Biochemist: The target is a bacterial glyoxalase/bleomycin resistance protein/dioxygenase.

Target sequence: MKVVPDGYHTVTPWMISPGNTAQLIDFVVGVFDATELSRVGVGGVIGHAEVRIGDSVVMMFDKPEWPRTPAFLRLYVADDAEVLRRAAERGATVVTEPTELFWGDRVSRFRDPFGHLWWIHQRVAEPTEQELNQRLNDPEFVKAMEYVQSAQFFPNR

Starting minibinder: SEDLSRSGVRSLKNIFESFLQNPEFFAQQLKQMGIDVSGIDFNNMNADDFRKIFNALLKKLKEQQ

Predicted structure:
Amino acid sequence: MKVVPDGYHTVTPWMISPGNTAQLIDFVVGVFDATELSRVGVGGVIGHAEVRIGDSVVMMFDKPEWPRTPAFLRLYVADDAEVLRRAAERGATVVTEPTELFWGDRVSRFRDPFGHLWWIHQRVAEPTEQELNQRLNDPEFVKAMEYVQSAQFFPNR
Amino acid sequence: SEDLSRSGVRSLKNIFESFLQNPEFFAQQLKQMGIDVSGIDFNNMNADDFRKIFNALLKKLKEQQ
Repeated sequence: MKVVPDGYHTVTPWMISPGNTAQLIDFVVGVFDATELSRVGVGGVIGHAEVRIGDSVVMMFDKPEWPRTPAFLRLYVADDAEVLRRAAERGATVVTEPTELFWGDRVSRFRDPFGHLWWIHQRVAEPTEQELNQRLNDPEFVKAMEYVQSAQFFPNR
Repeated sequence: SEDLSRSGVRSLKNIFESFLQNPEFFAQQLKQMGIDVSGIDFNNMNADDFRKIFNALLKKLKEQQ
């Protein structure tokens, strides 16, 4: 008997929402081309759901009694700009437009309408040490670092 | 000295990711590594500041190889 059942990894994230998990499922399916694996619920409340994004299962449920507990997921995707566009079309707040950083990741970030936070990377280059030096002499990569660092990913409280 | 190892490149990337998350923590991390950060405004770094830090980090990481 395997320690980790087929179709799962050792770690599975949970995303807990106040009553709108059904809409979160639709959002994640539409934004990431994810696959809804299962859902169970009563009266429009999701008691348990599973969605596969890429190679990873994410578990979800509604718990209105809990404090709001934003999930914070960092992903690698094939096209971060397209993910961001689809998220924005579905009501997400864009935090960071697609921005290539000097080490070859392009970063897009958004807050979804359900209170969850998404930090999306696409690998677009694998610079050598010489290329890293060249990029750090390019003011556009310096501006990119400042742009990404300065964004208010969490709303101030 | 020769090119930075794969482990050293990963360390360099991770240290600069710390800047994206919290520039004041990044500054403290550099100080703990023995890097002189005097005169650098970590909330408004210019290209020369980035180059100074990058070169100092590269040197420190190569010394550990």

Structural biologist: Every structure and binding effect we discuss is predicted by computation, not measured at the bench.

Biochemist: What does Leu12Ile/Ala47Arg do to the starting binder?

Structural biologist: The pair is predicted to be advantageous, and this variant becomes the current lead. In binder helix 3, Ala47 only grazes target Val142, whereas arginine lies against Val142 and Asn137 and hydrogen-bonds to the Asn137 backbone. Binder Arg51 also settles against target Leu136. In helix 1, Ile12 gives up leucine's faint contact with target Leu132. Arginine's reach plausibly explains the gain, but neither mutation is tested alone.

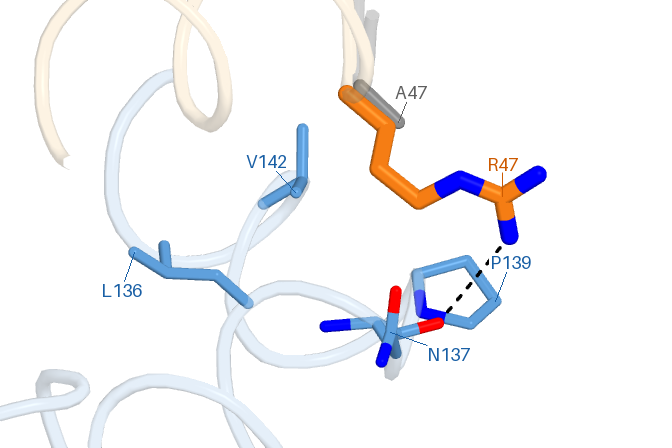
Ala47Arg, with the old side chain gray, the new one orange, and target Leu136, Asn137, Pro139 and Val142 blue. In every panel, a dashed line is a polar contact in that particular model; a bond that most other predictions lack is treated as absent in the text.

Biochemist: What about adding Asp3Arg/Arg51Tyr?

Structural biologist: That is predicted to be damaging. Replacing Asp3 in a binder loop removes a negative charge near target Glu129, but the arginine hardly engages that glutamate. In helix 3, Tyr51 rests against target Asn137, losing arginine's hydrogen bond to it and the packing against Leu136. Those losses may outweigh a new hydrogen bond from binder Arg47 to Asn137.

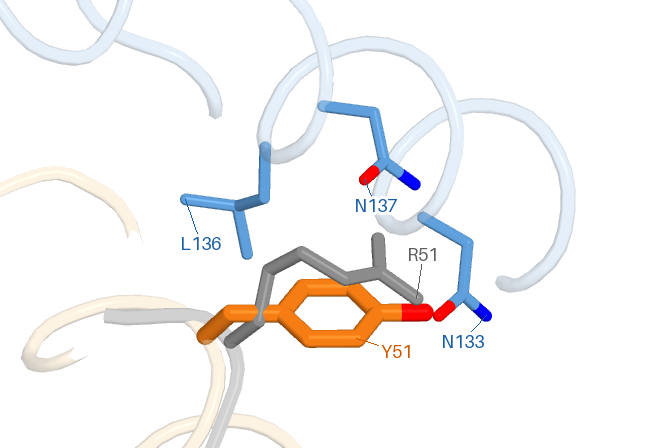
Arg51Tyr beside target Asn133, Leu136 and Asn137.

Biochemist: How does Lys13Ile/Glu17Asn fare?

Structural biologist: The prediction is that it is damaging. Both helix 1 positions still touch target Trp103, but neutral Asn17 cannot keep glutamate's salt bridge to target Arg74. That seems the likeliest cost, even with a repulsion from target Asp105 relieved, though Ile13 may contribute.

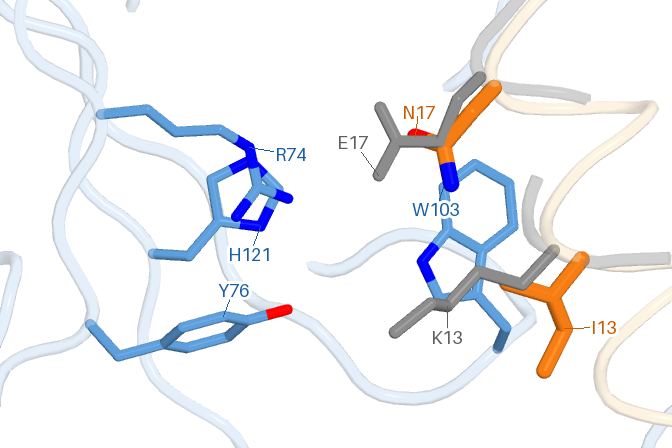
Lys13Ile/Glu17Asn with target Arg74, Tyr76, Trp103 and His121.

Biochemist: And Phe19Arg, in the same helix?

Structural biologist: It is predicted to be damaging. Binder Phe19 lies against target Met145 and Gln149. Arginine keeps Gln149, adding a backbone hydrogen bond there and a salt bridge to target Glu146, but leaves Met145. Binder Phe16, Pro23 and Arg51 also lose their packing against target Met145, Gln149 and Leu136, respectively. The new polar contacts apparently cannot repay the lost packing.

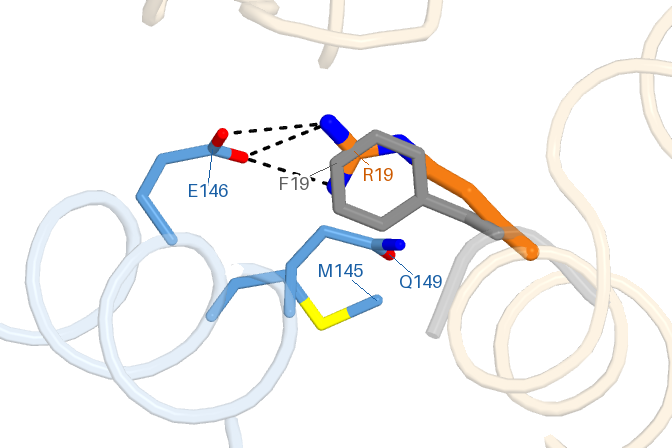
Phe19Arg beside target Met145, Glu146 and Gln149.

Biochemist: What happens with Arg51Lys?

Structural biologist: This mutation is predicted to be advantageous and joins the current lead. Like arginine, lysine touches target Leu136 and hydrogen-bonds to Asn137, but it also bonds to both the side chain and backbone of target Asn133. The charge is unchanged, so its compact amino group probably fits better between these asparagines.

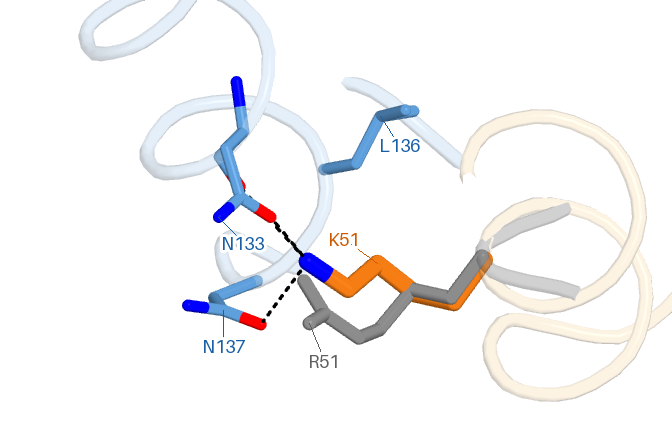
Arg51Lys among target Asn133, Leu136 and Asn137.

Biochemist: How about Arg47Tyr?

Structural biologist: Tyrosine there is predicted to be damaging, so the binder keeps Arg47. The ring retains target Val142 and reaches Pro139, but gives up Asn137, including the backbone hydrogen bond. This suggests that the polar anchor matters more here than another nonpolar contact.

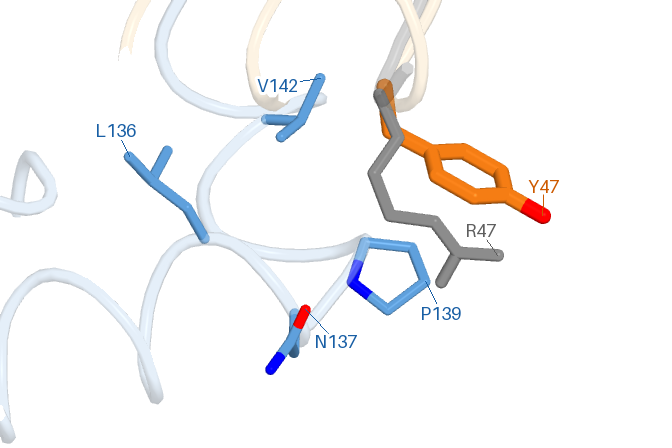
Arg47Tyr with target Leu136, Asn137, Pro139 and Val142.

Biochemist: What does Leu4Tyr do?

Structural biologist: It is predicted to be damaging. Leu4, in the binder's N-terminal loop, makes a backbone hydrogen bond to target Glu129, while Tyr4 has no lasting target contact. Binder Asp3 is no longer near Glu129, and Val9 now touches it. Tyrosine has the same backbone atoms, so its bulk may be repositioning the loop.

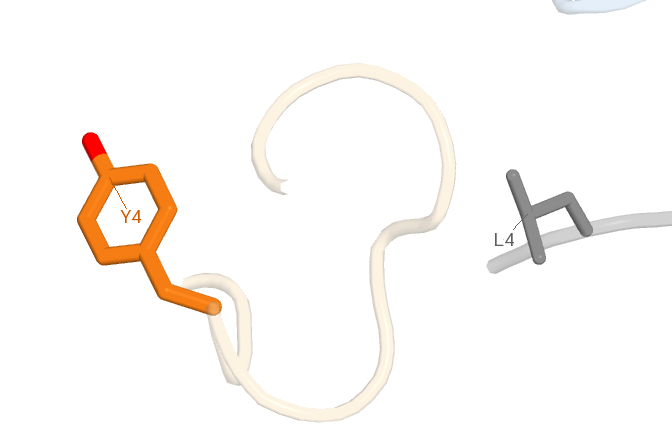
Leu4Tyr, with the old binder laid onto the new pose and no target residue near enough to draw.

Biochemist: And Phe19Trp?

Structural biologist: The larger ring is predicted to be damaging. It still meets target Met145 and Gln149, but Pro23, in binder helix 2, loses Gln149, as it does with Arg19. Phenylalanine seems the size that lets both binder residues sit against the target.

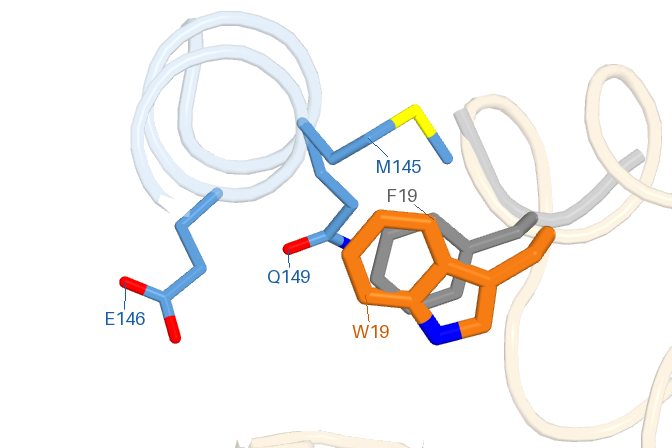
Phe19Trp beside target Met145, Glu146 and Gln149.

Biochemist: What comes of Phe16Ile/Glu17Ile?

Structural biologist: This variant is predicted to be severely damaging. In the current lead, Phe16 of helix 1 nestles against target Phe102, Trp103 and Met145, while binder Glu17 touches Trp103 and pairs with Arg74. The variant cannot be placed reliably on the target, so its contacts are unknown. Removing both an aromatic anchor and a salt bridge could explain that, though their shares cannot be separated.

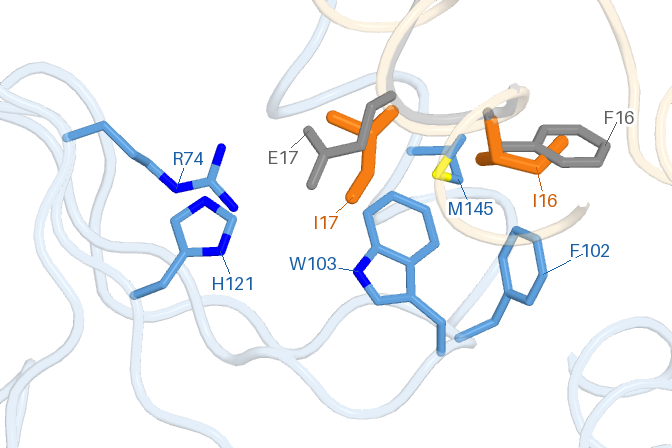
Phe16Ile/Glu17Ile laid onto the earlier design's pose, with target Arg74, Phe102, Trp103, His121 and Met145.

Biochemist: How does Val9Ile/Leu58Val compare?

Structural biologist: It is predicted to be advantageous, and both mutations enter the current lead. In binder helix 1, Val9 touches target Leu132, while the larger isoleucine meets Thr128. In helix 3, shortening Leu58 to valine leaves only a glancing contact with target Glu129. Isoleucine may fill its site better, but these contacts do not establish which mutation helps.

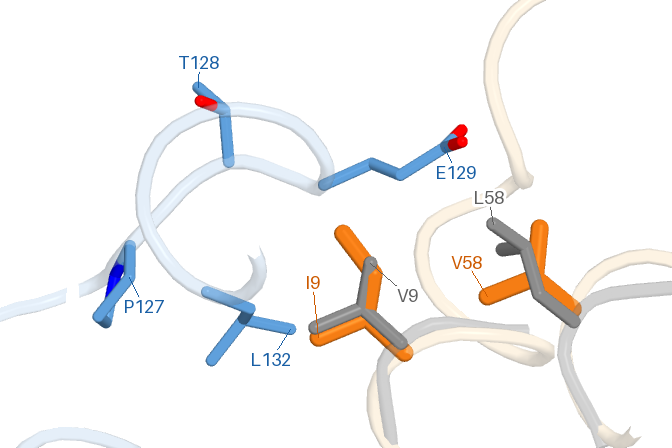
Val9Ile/Leu58Val with target Pro127, Thr128, Glu129 and Leu132.

Biochemist: What about Ile9Ala?

Structural biologist: Alanine is predicted to be severely damaging. It loses isoleucine's packing against target Thr128 and finds no stable replacement. Binder position 9 appears to need more nonpolar bulk than a methyl group offers.

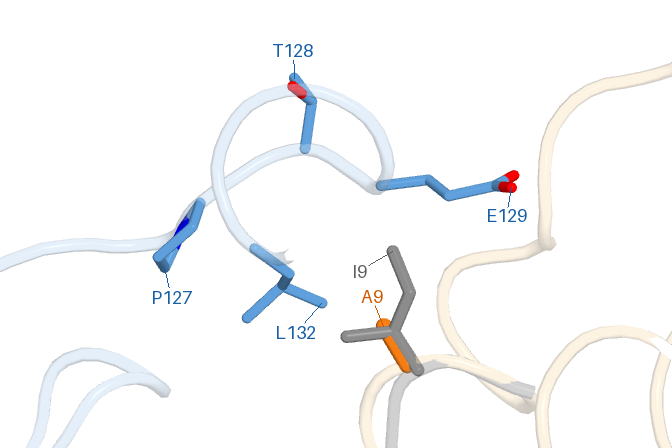
Ile9Ala with target Pro127, Thr128, Glu129 and Leu132.

Biochemist: And Lys13Tyr?

Structural biologist: That is predicted to be highly damaging. Tyrosine keeps lysine's contact with target Trp103 and removes a positive charge near target Arg74. Binder Arg6 even gains a hydrogen bond to the target's Pro127 backbone, and Ile9 reaches target Leu132. The contacts do not explain this result.

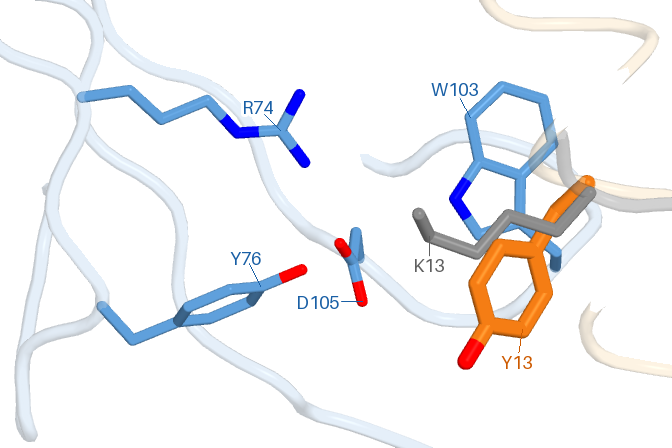
Lys13Tyr among target Arg74, Tyr76, Trp103 and Asp105.

Biochemist: What is the effect of Asn44Lys?

Structural biologist: It is predicted to be tolerated, with essentially no change, and the current lead keeps Asn44. Neither residue at this binder loop position holds a target contact, which fits a neutral outcome, although binder Ile9 picks up target Leu132.

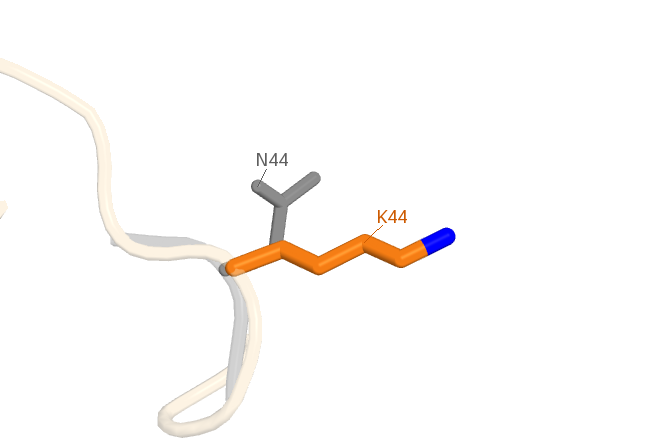
Asn44Lys, with no target residue close enough to draw.

Biochemist: And nearby Asn46Tyr?

Structural biologist: This one is predicted to be severely damaging. Asn46, also in a binder loop, only brushes target Val142. Tyrosine makes no persistent contact, and binder Lys51 loses its packing against target Leu136. Asparagine often stabilizes the start of a helix, so the mutation might disturb binder helix 3, but the contacts alone hardly account for so large an effect.

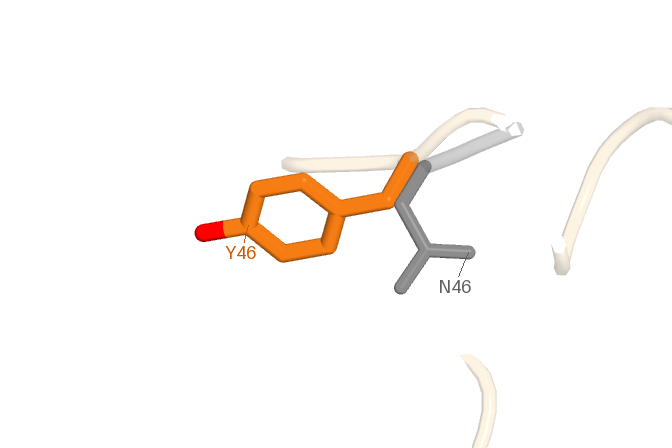
Asn46Tyr, with no target residue within drawing range.

Biochemist: How does Gln21Met fare?

Structural biologist: Methionine is predicted to be advantageous and is carried into the current lead. Gln21, in binder helix 1, scarcely reaches target Trp119, whereas methionine packs against it. A flexible, nonpolar, sulfur-containing chain plausibly suits the indole ring better than an amide does. Binder Ile9 also gains target Leu132.

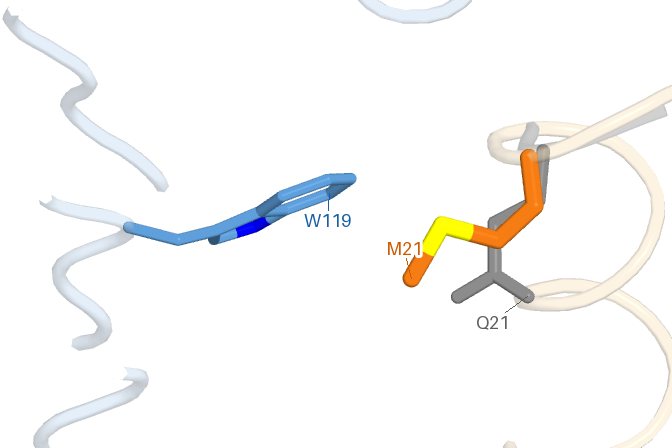
Gln21Met beside target Trp119.

Biochemist: What happens with Ile9Asn/Phe16Arg?

Structural biologist: Together they are predicted to be severely damaging. In the current lead, Ile9 covers target Thr128 and Leu132, and Phe16 meets target Phe102, Trp103 and Met145. No trustworthy bound arrangement emerges for the variant. Burying polar or charged groups against these largely nonpolar surfaces is probably costly, though either mutation could dominate.

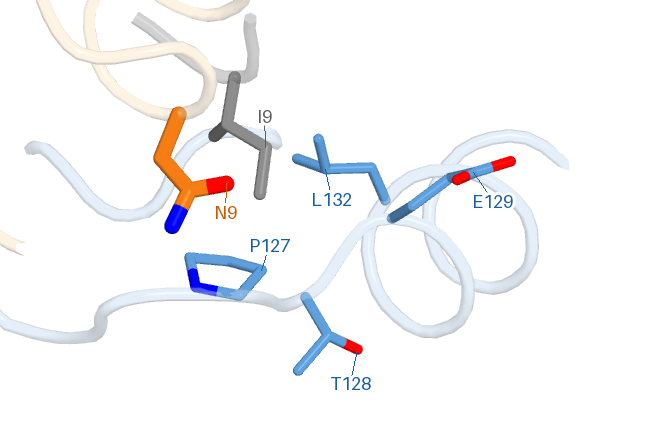
Ile9Asn, with the variant laid onto the earlier design's pose, near target Pro127, Thr128, Glu129 and Leu132.

Biochemist: What about Leu4His/Lys62Arg?

Structural biologist: The combination is predicted to be highly damaging. In binder helix 3, Arg62 preserves lysine's salt bridge to target Glu129, and Val58 gains packing there. His4, however, loses leucine's backbone hydrogen bond and packing with Glu129, and binder Asp3 no longer sits near it. The resemblance to Leu4Tyr points toward the loop, without ruling out a cost from Arg62.

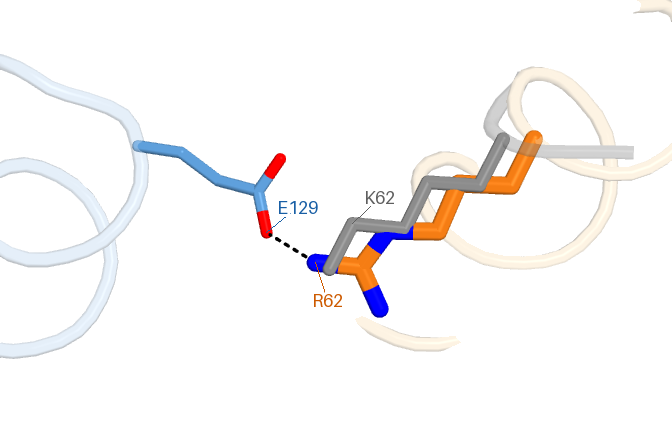
Lys62Arg beside target Glu129.

Biochemist: Which design is best overall?

Structural biologist: The one carrying Val9Ile/Leu12Ile/Gln21Met/Ala47Arg/Arg51Lys/Leu58Val. This set is predicted to be strongly advantageous over the start, and its interface is modelled with confidence.

Its sequence is: SEDLSRSGIRSIKNIFESFLMNPEFFAQQLKQMGIDVSGIDFNNMNRDDFKKIFNALVKKLKEQQ

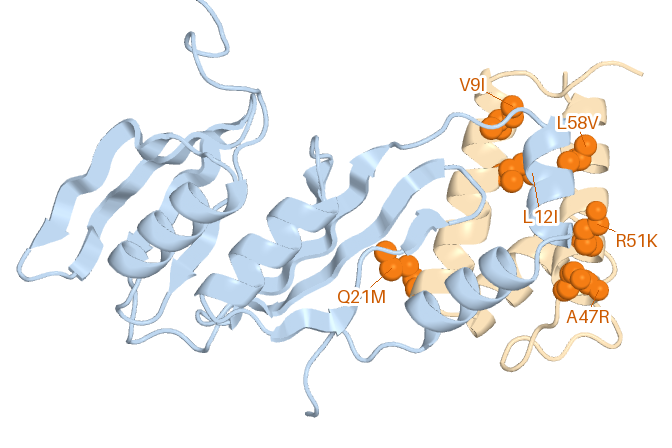
The whole final complex, with the target pale blue, the binder pale orange and side chains that differ from the start as orange spheres.

Biochemist: So what does this target want from a binder?

Structural biologist: The predictions favor a nonpolar face with well-fitted side chains. On binder helix 1, that means isoleucine at 9 against target Thr128 and Leu132, phenylalanine at 16 against Phe102, Trp103 and Met145, phenylalanine at 19 against Met145 and Gln149, and methionine at 21 against Trp119. Binder Leu20, Pro23, Phe50 and Phe54 extend the packing, though no variant tests them.

Around that face, they favor specific polar partners. Binder Glu17 pairs with target Arg74, Arg47 bonds to the target's Asn137 backbone, and Lys51 bridges target Asn133 and Asn137. Target Glu129 takes a backbone hydrogen bond from binder Leu4 and a salt bridge from Lys62.

In the binder, the predictions argue against alanine at 9, arginine or tryptophan at 19, and aromatic rings at 4 or 47. Tyrosine at 51 and replacements of Phe16 or Glu17 also look unfavorable, though that evidence comes from paired mutations. Lys13 and Asn46 are best kept too, since tyrosine at either is predicted to cost far more than their modest contacts would suggest.